# Side-chain swaps in a minibinder against a DUF4258 protein

The target was the DUF4258 domain-containing protein from uncultured Sulfurovum sp.

Target sequence: MTFIYREHAIQRMFERDIYETDVEETIKNGIIIENYFDDKPYPSFLALSVGKKPLHVVFAKNDEDNEIIVITAYYPDKKKWSEDYKTRIRK

Starting binder: SFEEEFERELRARFPNIPSYPNVFRILLRNLRAAARGGSFDFLDDPPPPPPPPDADDDDDPPDPEKTAIFREMMSIFKRLLARRRAQ

The two are predicted to dock like this:
């Protein structure tokens, strides 16, 4: 499995002090909470970390080449997400 | 090597900024993956699809100082890579 980071993801990780080890842990062992099957060129997903600090990671899967493309990562805002960070809060 | 040249340029430009080792590691991993037949598309990324409206955490205002540092690191990386690819 090969992780490839989009420039936007690298920028956000640098700005937010998010490490690649936490991102990759979230993708491998986290919970898929949203699916974007219509995304091109590959389907993408939103994953939630397991552990003490919630982390959201958006990534795409290129199953043909066994690649994971990291699109972005952020710490979810508790004002915008449910207490378990799995469901968006909408008005 | 490209890695030694990139590290040297970063250290010369940012001698005292401890956070760029993370960017350095990730950029080199992407380059190695591209050299193994992967794509250089990570350099020309369109913006990612945003999360659905009303919960757009990825659009938080960036720290302008960190943004400027990141842009400079990417500028160095892209210049060095373009030079190597032209050879």
């Amino acid at each position: 499995m090969t992780f490839i980071y989009r420039e936007h993801a690298i920028q956000r990780m640098f700005e937010r002090d998010i490490y690649e080890t936490d991102v990759e842990e979230t993708i491998k062992n986290g919970i898929i909470i949203e699916n974007y099957f219509d995304d091109k060129p590959y389907p993408s997903f939103l994953a939630l970390s397991v552990g003490k600090k919630p982390l959201h990671v958006v990534f795409a899967k290129n199953d043909e080449d066994n690649e994971i493309i990291v699109i972005t990562a952020y710490y979810p805002d508790k004002k915008k997400w449910s207490e378990d960070y799995k469901t968006r809060i909408r008005k | 090597s490209f890695e030694e040249e990139f590290e040297r340029e970063l250290r010369a430009r940012f001698p005292n900024i401890p956070s760029y080792p993370n960017v350095f590691r990730i950029l080199l991993r992407n380059l190695r993956a591209a050299a193994r037949g992967g794509s250089f598309d990570f350099l020309d990324d369109p913006p990612p699809p945003p999360p659905p409206p009303d919960a757009d955490d990825d659009d938080d205002p960036p720290d302008p100082e960190k943004t400027a540092i990141f842009r400079e690191m990417m500028s160095i990386f892209k210049r060095l890579l373009a030079r190597r690819r032209a050879q």

All structures and binding outcomes here were computed predictions, with no affinity measurements behind them.

## D45P, D54E, F70I and M74F

Binder F70 lay against target E7, I10, Q11 and F14, and binder M74 against E7. The binder's D54 paired with target R90, while D45 had no steady partner. Predicted binding was essentially unchanged, and the starting design stayed.

The smaller I70 kept only target Q11 and F14, but F74 covered target E7, I10 and Q11, so the new ring may have compensated for the lost one. Binder E54 paired with target R88.

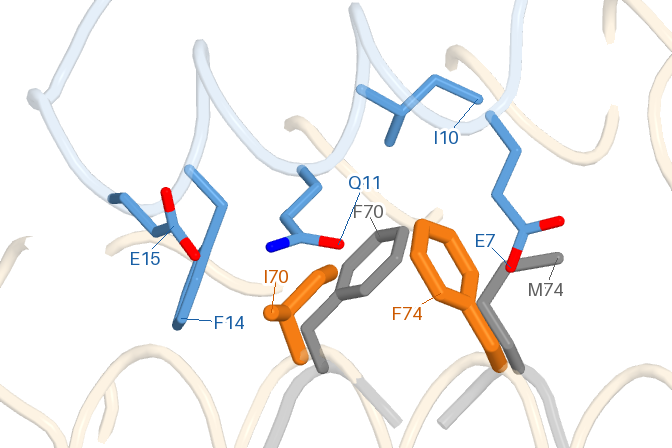
F70I and M74F, with old side chains gray, new ones orange, and target E7, I10, Q11 and F14 blue. Throughout, dashed lines are the polar contacts of just the one model drawn; the description keeps to bonds found in a majority of the models.

## V23A, N30L, F42M and F70R

Binder V23 and F70 shared target I10 and F14, while N30 and the F42 backbone hydrogen-bonded to the target backbone at Y5 and E7, respectively. This variant was predicted to bind far more weakly.

It could not be placed reliably. Shrinking one hydrophobic residue and charging another plausibly undermined the packing, although no swap was isolated.

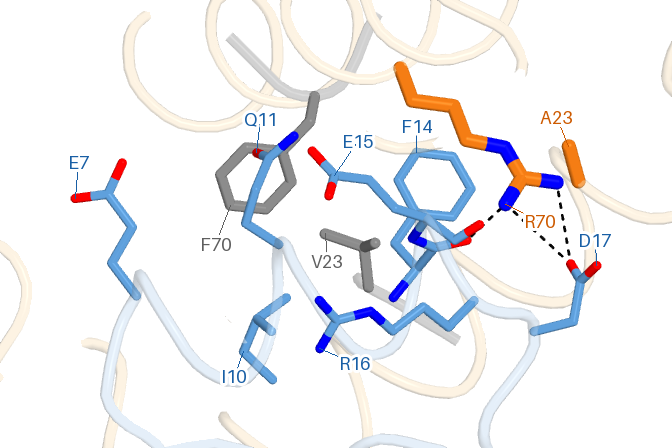
F70R and V23A near target I10, Q11 and F14.

## P49I, K66F and F70Y

Binder K66 formed a salt bridge with target D17 and hydrogen-bonded to the target backbone at F14 and E15. Binder F70 covered the adjoining surface, and P49 grazed target I71. Predicted binding was much weaker.

No dependable complex emerged. Phenylalanine cannot reproduce lysine's polar bonds, and tyrosine's hydroxyl may have suited the hydrophobic patch poorly.

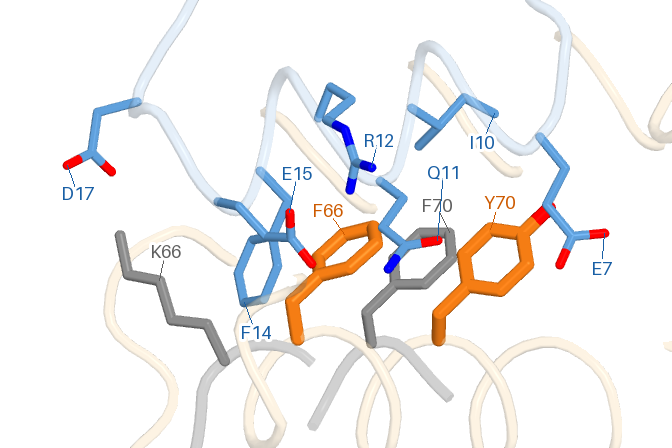
K66F and F70Y laid onto the earlier pose, near target I10, F14, E15 and D17.

## S19D, L43Y, P48M and D57N

Binder S19 and L43 skimmed target F14 and E7, respectively; P48 touched target H8, and D57 met target R16 and Y74. The swaps made little difference to predicted binding and were dropped.

Y43 reached target I4, M48 target R6, and N57 target Y74 and K80, while D19 found no lasting partner. The gains apparently only balanced the losses.

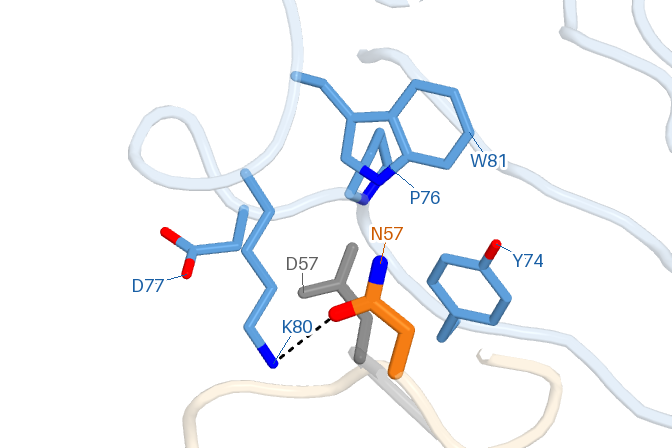
D57N beside target Y74, D77 and K80.

## R25P, F42Y and F70M

Binder R25 paired with target E20, the F42 backbone bonded to target E7, and F70 covered the patch around target F14. These swaps were predicted to impair binding severely.

The binder's placement became uncertain. Proline removes the positive charge and can distort a helix, making R25P a plausible cause, though losing the F70 ring may also have mattered.

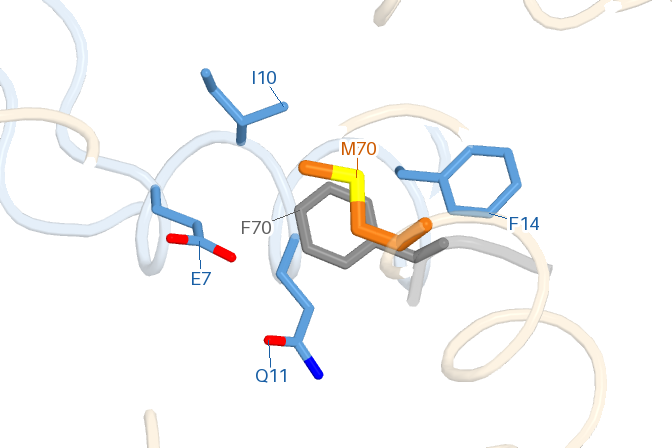
F70M with target E7, I10, Q11 and F14.

## G37R, P47G, P48A and P53E

Of these binder residues, only P48 had a steady partner, target H8. The variant was predicted to bind more tightly and became the best design so far.

The binder shifted. R37 formed a salt bridge with target E67, A48 touched target R6, G47 grazed target K40, and E53 stayed free. Binder D56 also gained a hydrogen bond to target H8. The added charge pair or a more adaptable loop could explain the improvement.

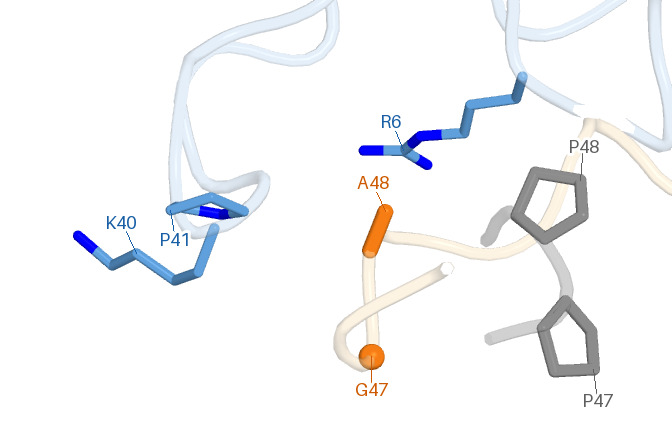
P48A and P47G near target R6, K40 and P41, with the old binder laid onto the new pose.

## N22Q and F42P

Binder N22 bonded to the backbone of target I18 and touched target Y19; F42 now rested on target I4. Predicted binding held about level, and neither swap was kept.

The longer Q22 also reached the backbone of target E20, whereas P42 lost contact. These effects may have cancelled.

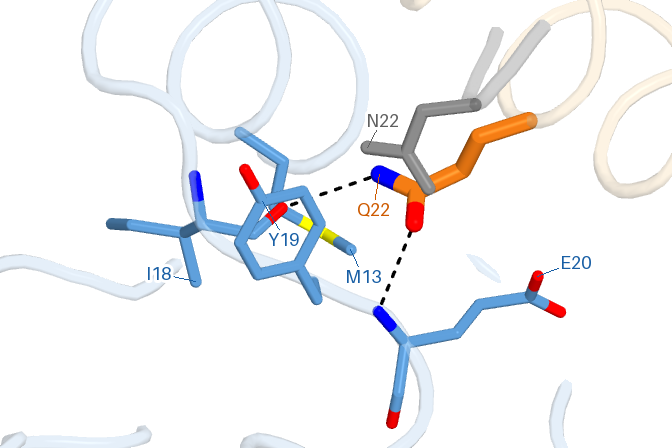
N22Q beside target I18, Y19 and E20.

## R29N, P49I, P51Y and T67N

Binder R29 paired with target E24, and T67 hydrogen-bonded to target E15. In the binder's loop, P49 touched target D39 and I71, while P51 made only glancing contact. The variant was predicted to bind more weakly.

I49 met target R6 and I69, Y51 met target H8 and I71, and N67 switched to target Q11. N29 had no steady partner, so the lost salt bridge may have outweighed the new packing.

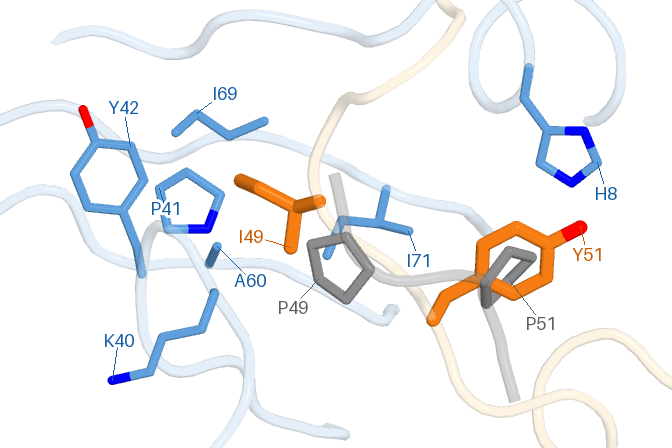
P49I and P51Y near target H8, I69 and I71.

## N30V and D59Y

Binder N30 lay against target Y5 and bonded to its backbone, while D59 sat near the like-charged target D77. Predicted binding weakened.

Y59 removed that repulsion and touched target K80. V30 still contacted target Y5, but its side chain could not hydrogen-bond, which was the likelier cost.

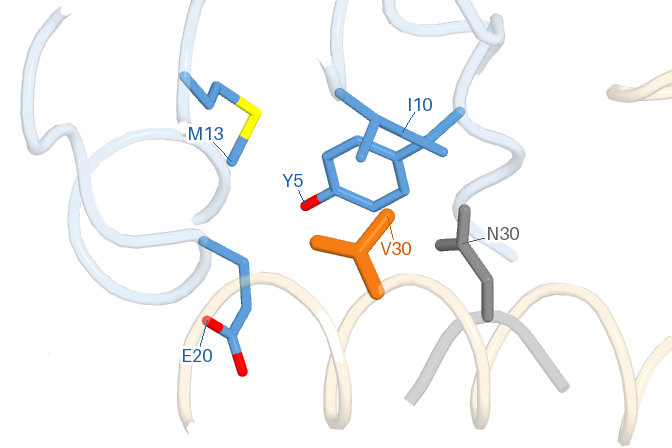
N30V near target Y5 and I10, with the old binder laid onto the new pose.

## N22W, R25H and I69V

Binder N22 met target I18 and Y19, R25 paired with target E20, and I69 touched target F14. Together, the swaps were predicted to impair binding.

W22 spread over target M13, F14 and Y19, and V69 retained its partner. H25 offered target E20 only a hydrogen bond, and binder V23 lost target I10. The missing charge or tryptophan's bulk may have been responsible.

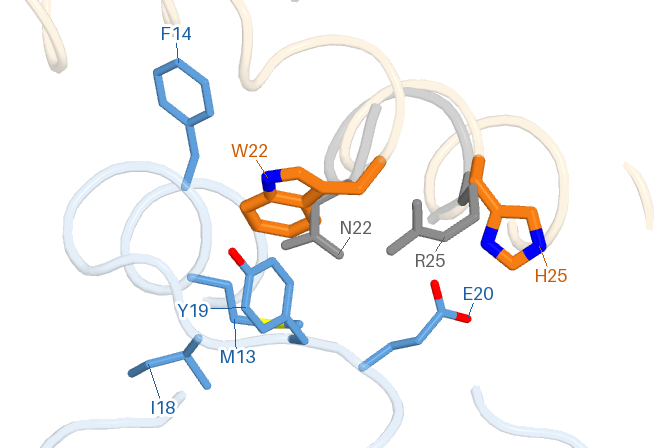
N22W and R25H with target M13, F14, Y19 and E20.

## V23I and D57A

Binder V23 sat against target I10 and F14, and D57 formed a salt bridge with target K80. Predicted binding was weaker.

I23 kept the same partners, A57 scarcely reached target K80, and binder D58 lost its bridge to target R16. Crowding at position 23 or loss of a polar group at 57 was possible, but the contacts did not settle which.

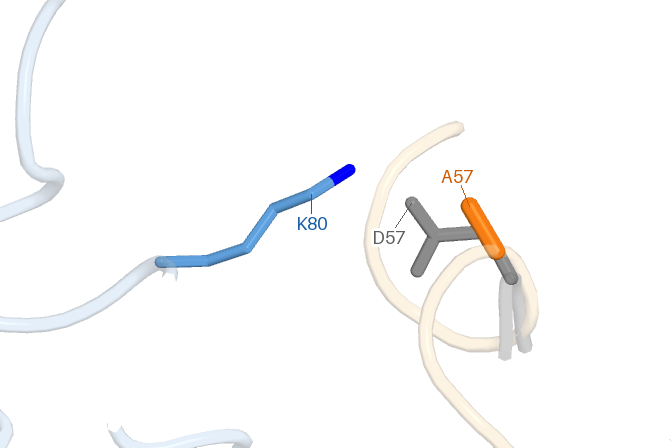
D57A beside target K80.

## S19G and N22M

Binder S19 touched target F14 and hydrogen-bonded to target D17, while N22 bonded to the backbone of target I18. This pair was predicted to improve binding and was carried forward.

Both bonds disappeared, and G19 only brushed target F14, but M22 settled against target M13, F14 and Y19. Tryptophan had reached the same residues, so flexible methionine perhaps fitted this hydrophobic surface better, although the accompanying swaps differed.

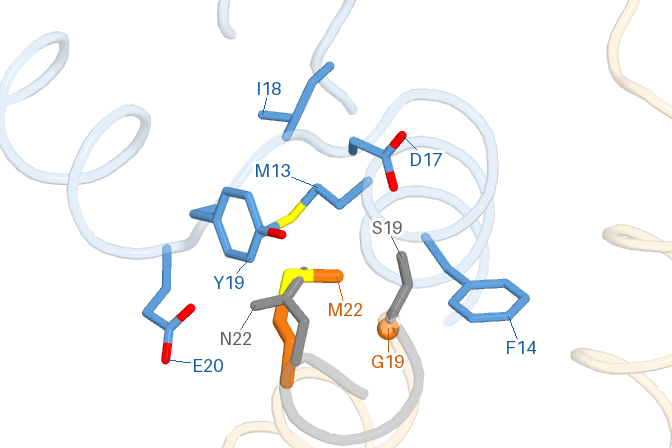
N22M and S19G near target M13, F14, D17 and Y19.

## P52E and K66R

Binder P52 touched target V58, and K66 engaged target F14, E15 and D17. The variant was predicted to bind about as tightly as the best design so far and was set aside.

E52 paired with target R88. R66 lost target E15 but held F14 and D17, suggesting that either positive side chain could serve.

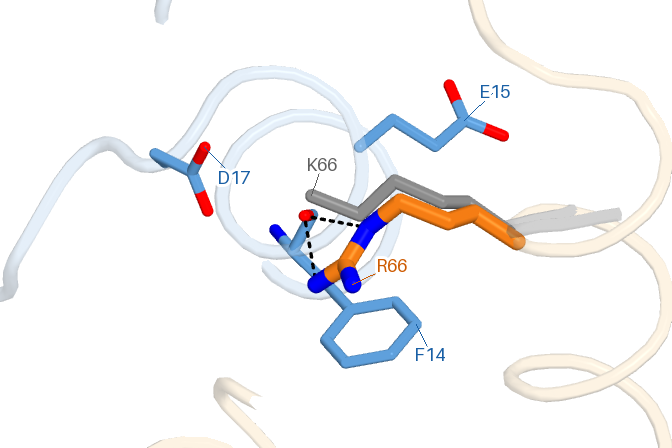
K66R with target F14, E15 and D17.

## F42V, P46G, D57N and D58A

Binder F42 touched target I4, and P46 target R6. Salt bridges joined D57 to target K80 and D58 to target R12 and R16. Predicted binding hardly moved, so the swaps were not retained.

V42 kept its partner, while G46 lost contact. N57 engaged target Y74, D77, W81 and R88, and A58 lay against target Y74. The rearranged loop apparently made up for the lost salt bridges.

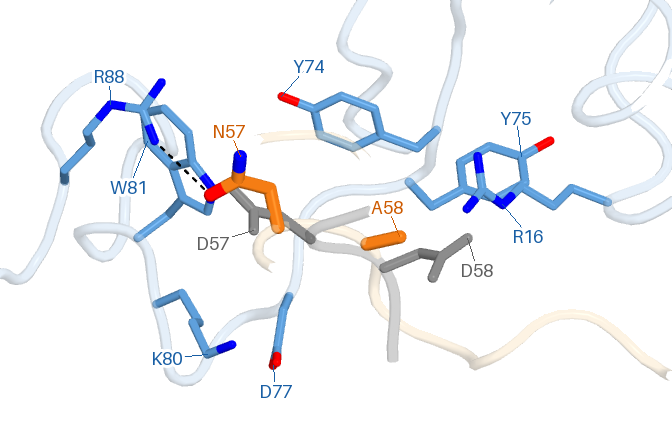
D57N and D58A among target R16, Y74, D77, W81 and R88.

## F42V, I69W and M73W

Binder I69 and M73 both touched target F14, and F42 rested on target I4. This variant was predicted to bind more weakly.

Both tryptophans still met target F14, but binder I17 no longer did, and V42 lost its partner. Because F42V had just been tolerated in other company, crowding by the large rings seemed the likelier cause.

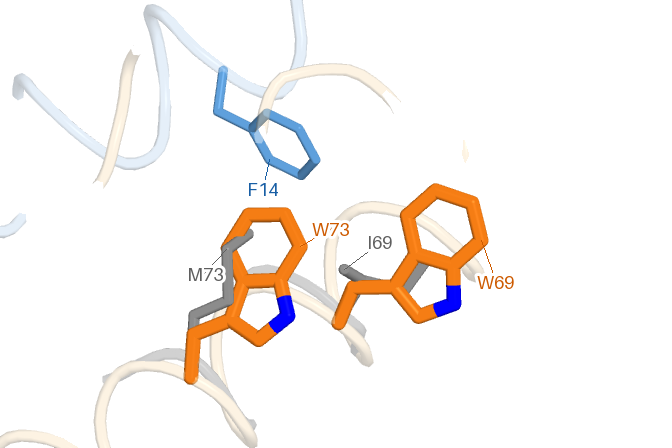
M73W and I69W around target F14.

## R37M, D58A and R84L

Binder R37 paired with target E67 and D58 with target R12 and R16, while R84 had no steady partner. Predicted binding was stronger, and all three swaps were kept.

M37 lay against target E67 and A58 against target Y74; L84 remained free. Binder D44 gained a salt bridge to target R6, and the backbones of binder F42 and D44 bonded to target E7. Better loop seating may have helped, but D58A had also appeared in a neutral variant, so no single swap earned the credit.

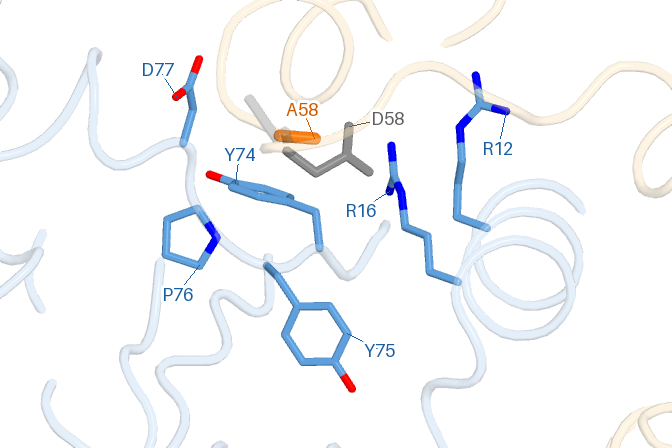
D58A near target R12, R16 and Y74.

## The resulting design

The best design overall carried S19G, N22M, G37M (by way of arginine), P47G, P48A, P53E, D58A and R84L. It was predicted to bind far more tightly than the start, with a confidently modelled interface.

Final binder: SFEEEFERELRARFPNIPGYPMVFRILLRNLRAAARMGSFDFLDDPGAPPPPEDADDADDPPDPEKTAIFREMMSIFKRLLARLRAQ

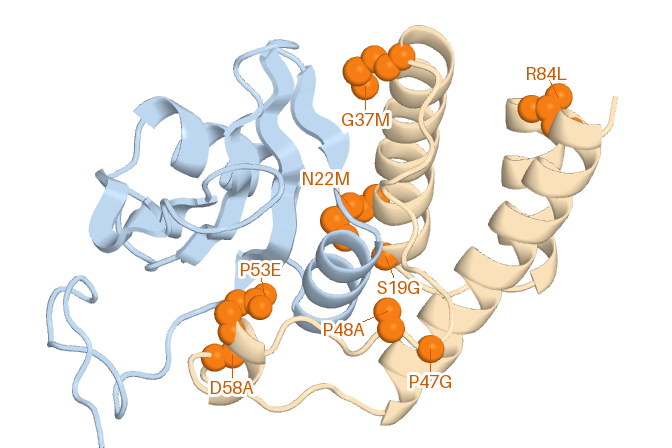
The final complex, with the target pale blue, the binder pale orange and side chains changed from the start as orange spheres.

## What this target wants from a binder

The predictions favored hydrophobic cover for target I10, M13 and F14, supplied by binder M22, V23, I26, L27, I69, F70 and M73. Methionine suited position 22, and F70 was replaced without predicted loss only when position 74 supplied a phenylalanine.

Around that patch, they favored complementary charges: binder R25, R29, K66 and K78 opposite target E20, E24, D17 and E7, respectively. Binder N30 and T67 added hydrogen bonds to the target's Y5 backbone and E15. In the binder's long connecting segment, acidic D44 met target R6 and D54 met target R12 and R16, while small A58 rested on target Y74.

The predictions disfavored variants that put tryptophan beside target F14, changed the size of binder V23, made binder position 30 nonpolar, or removed the positive charge at binder position 25, 29 or 66. Because swaps always came in groups, each of these preferences remained an inference.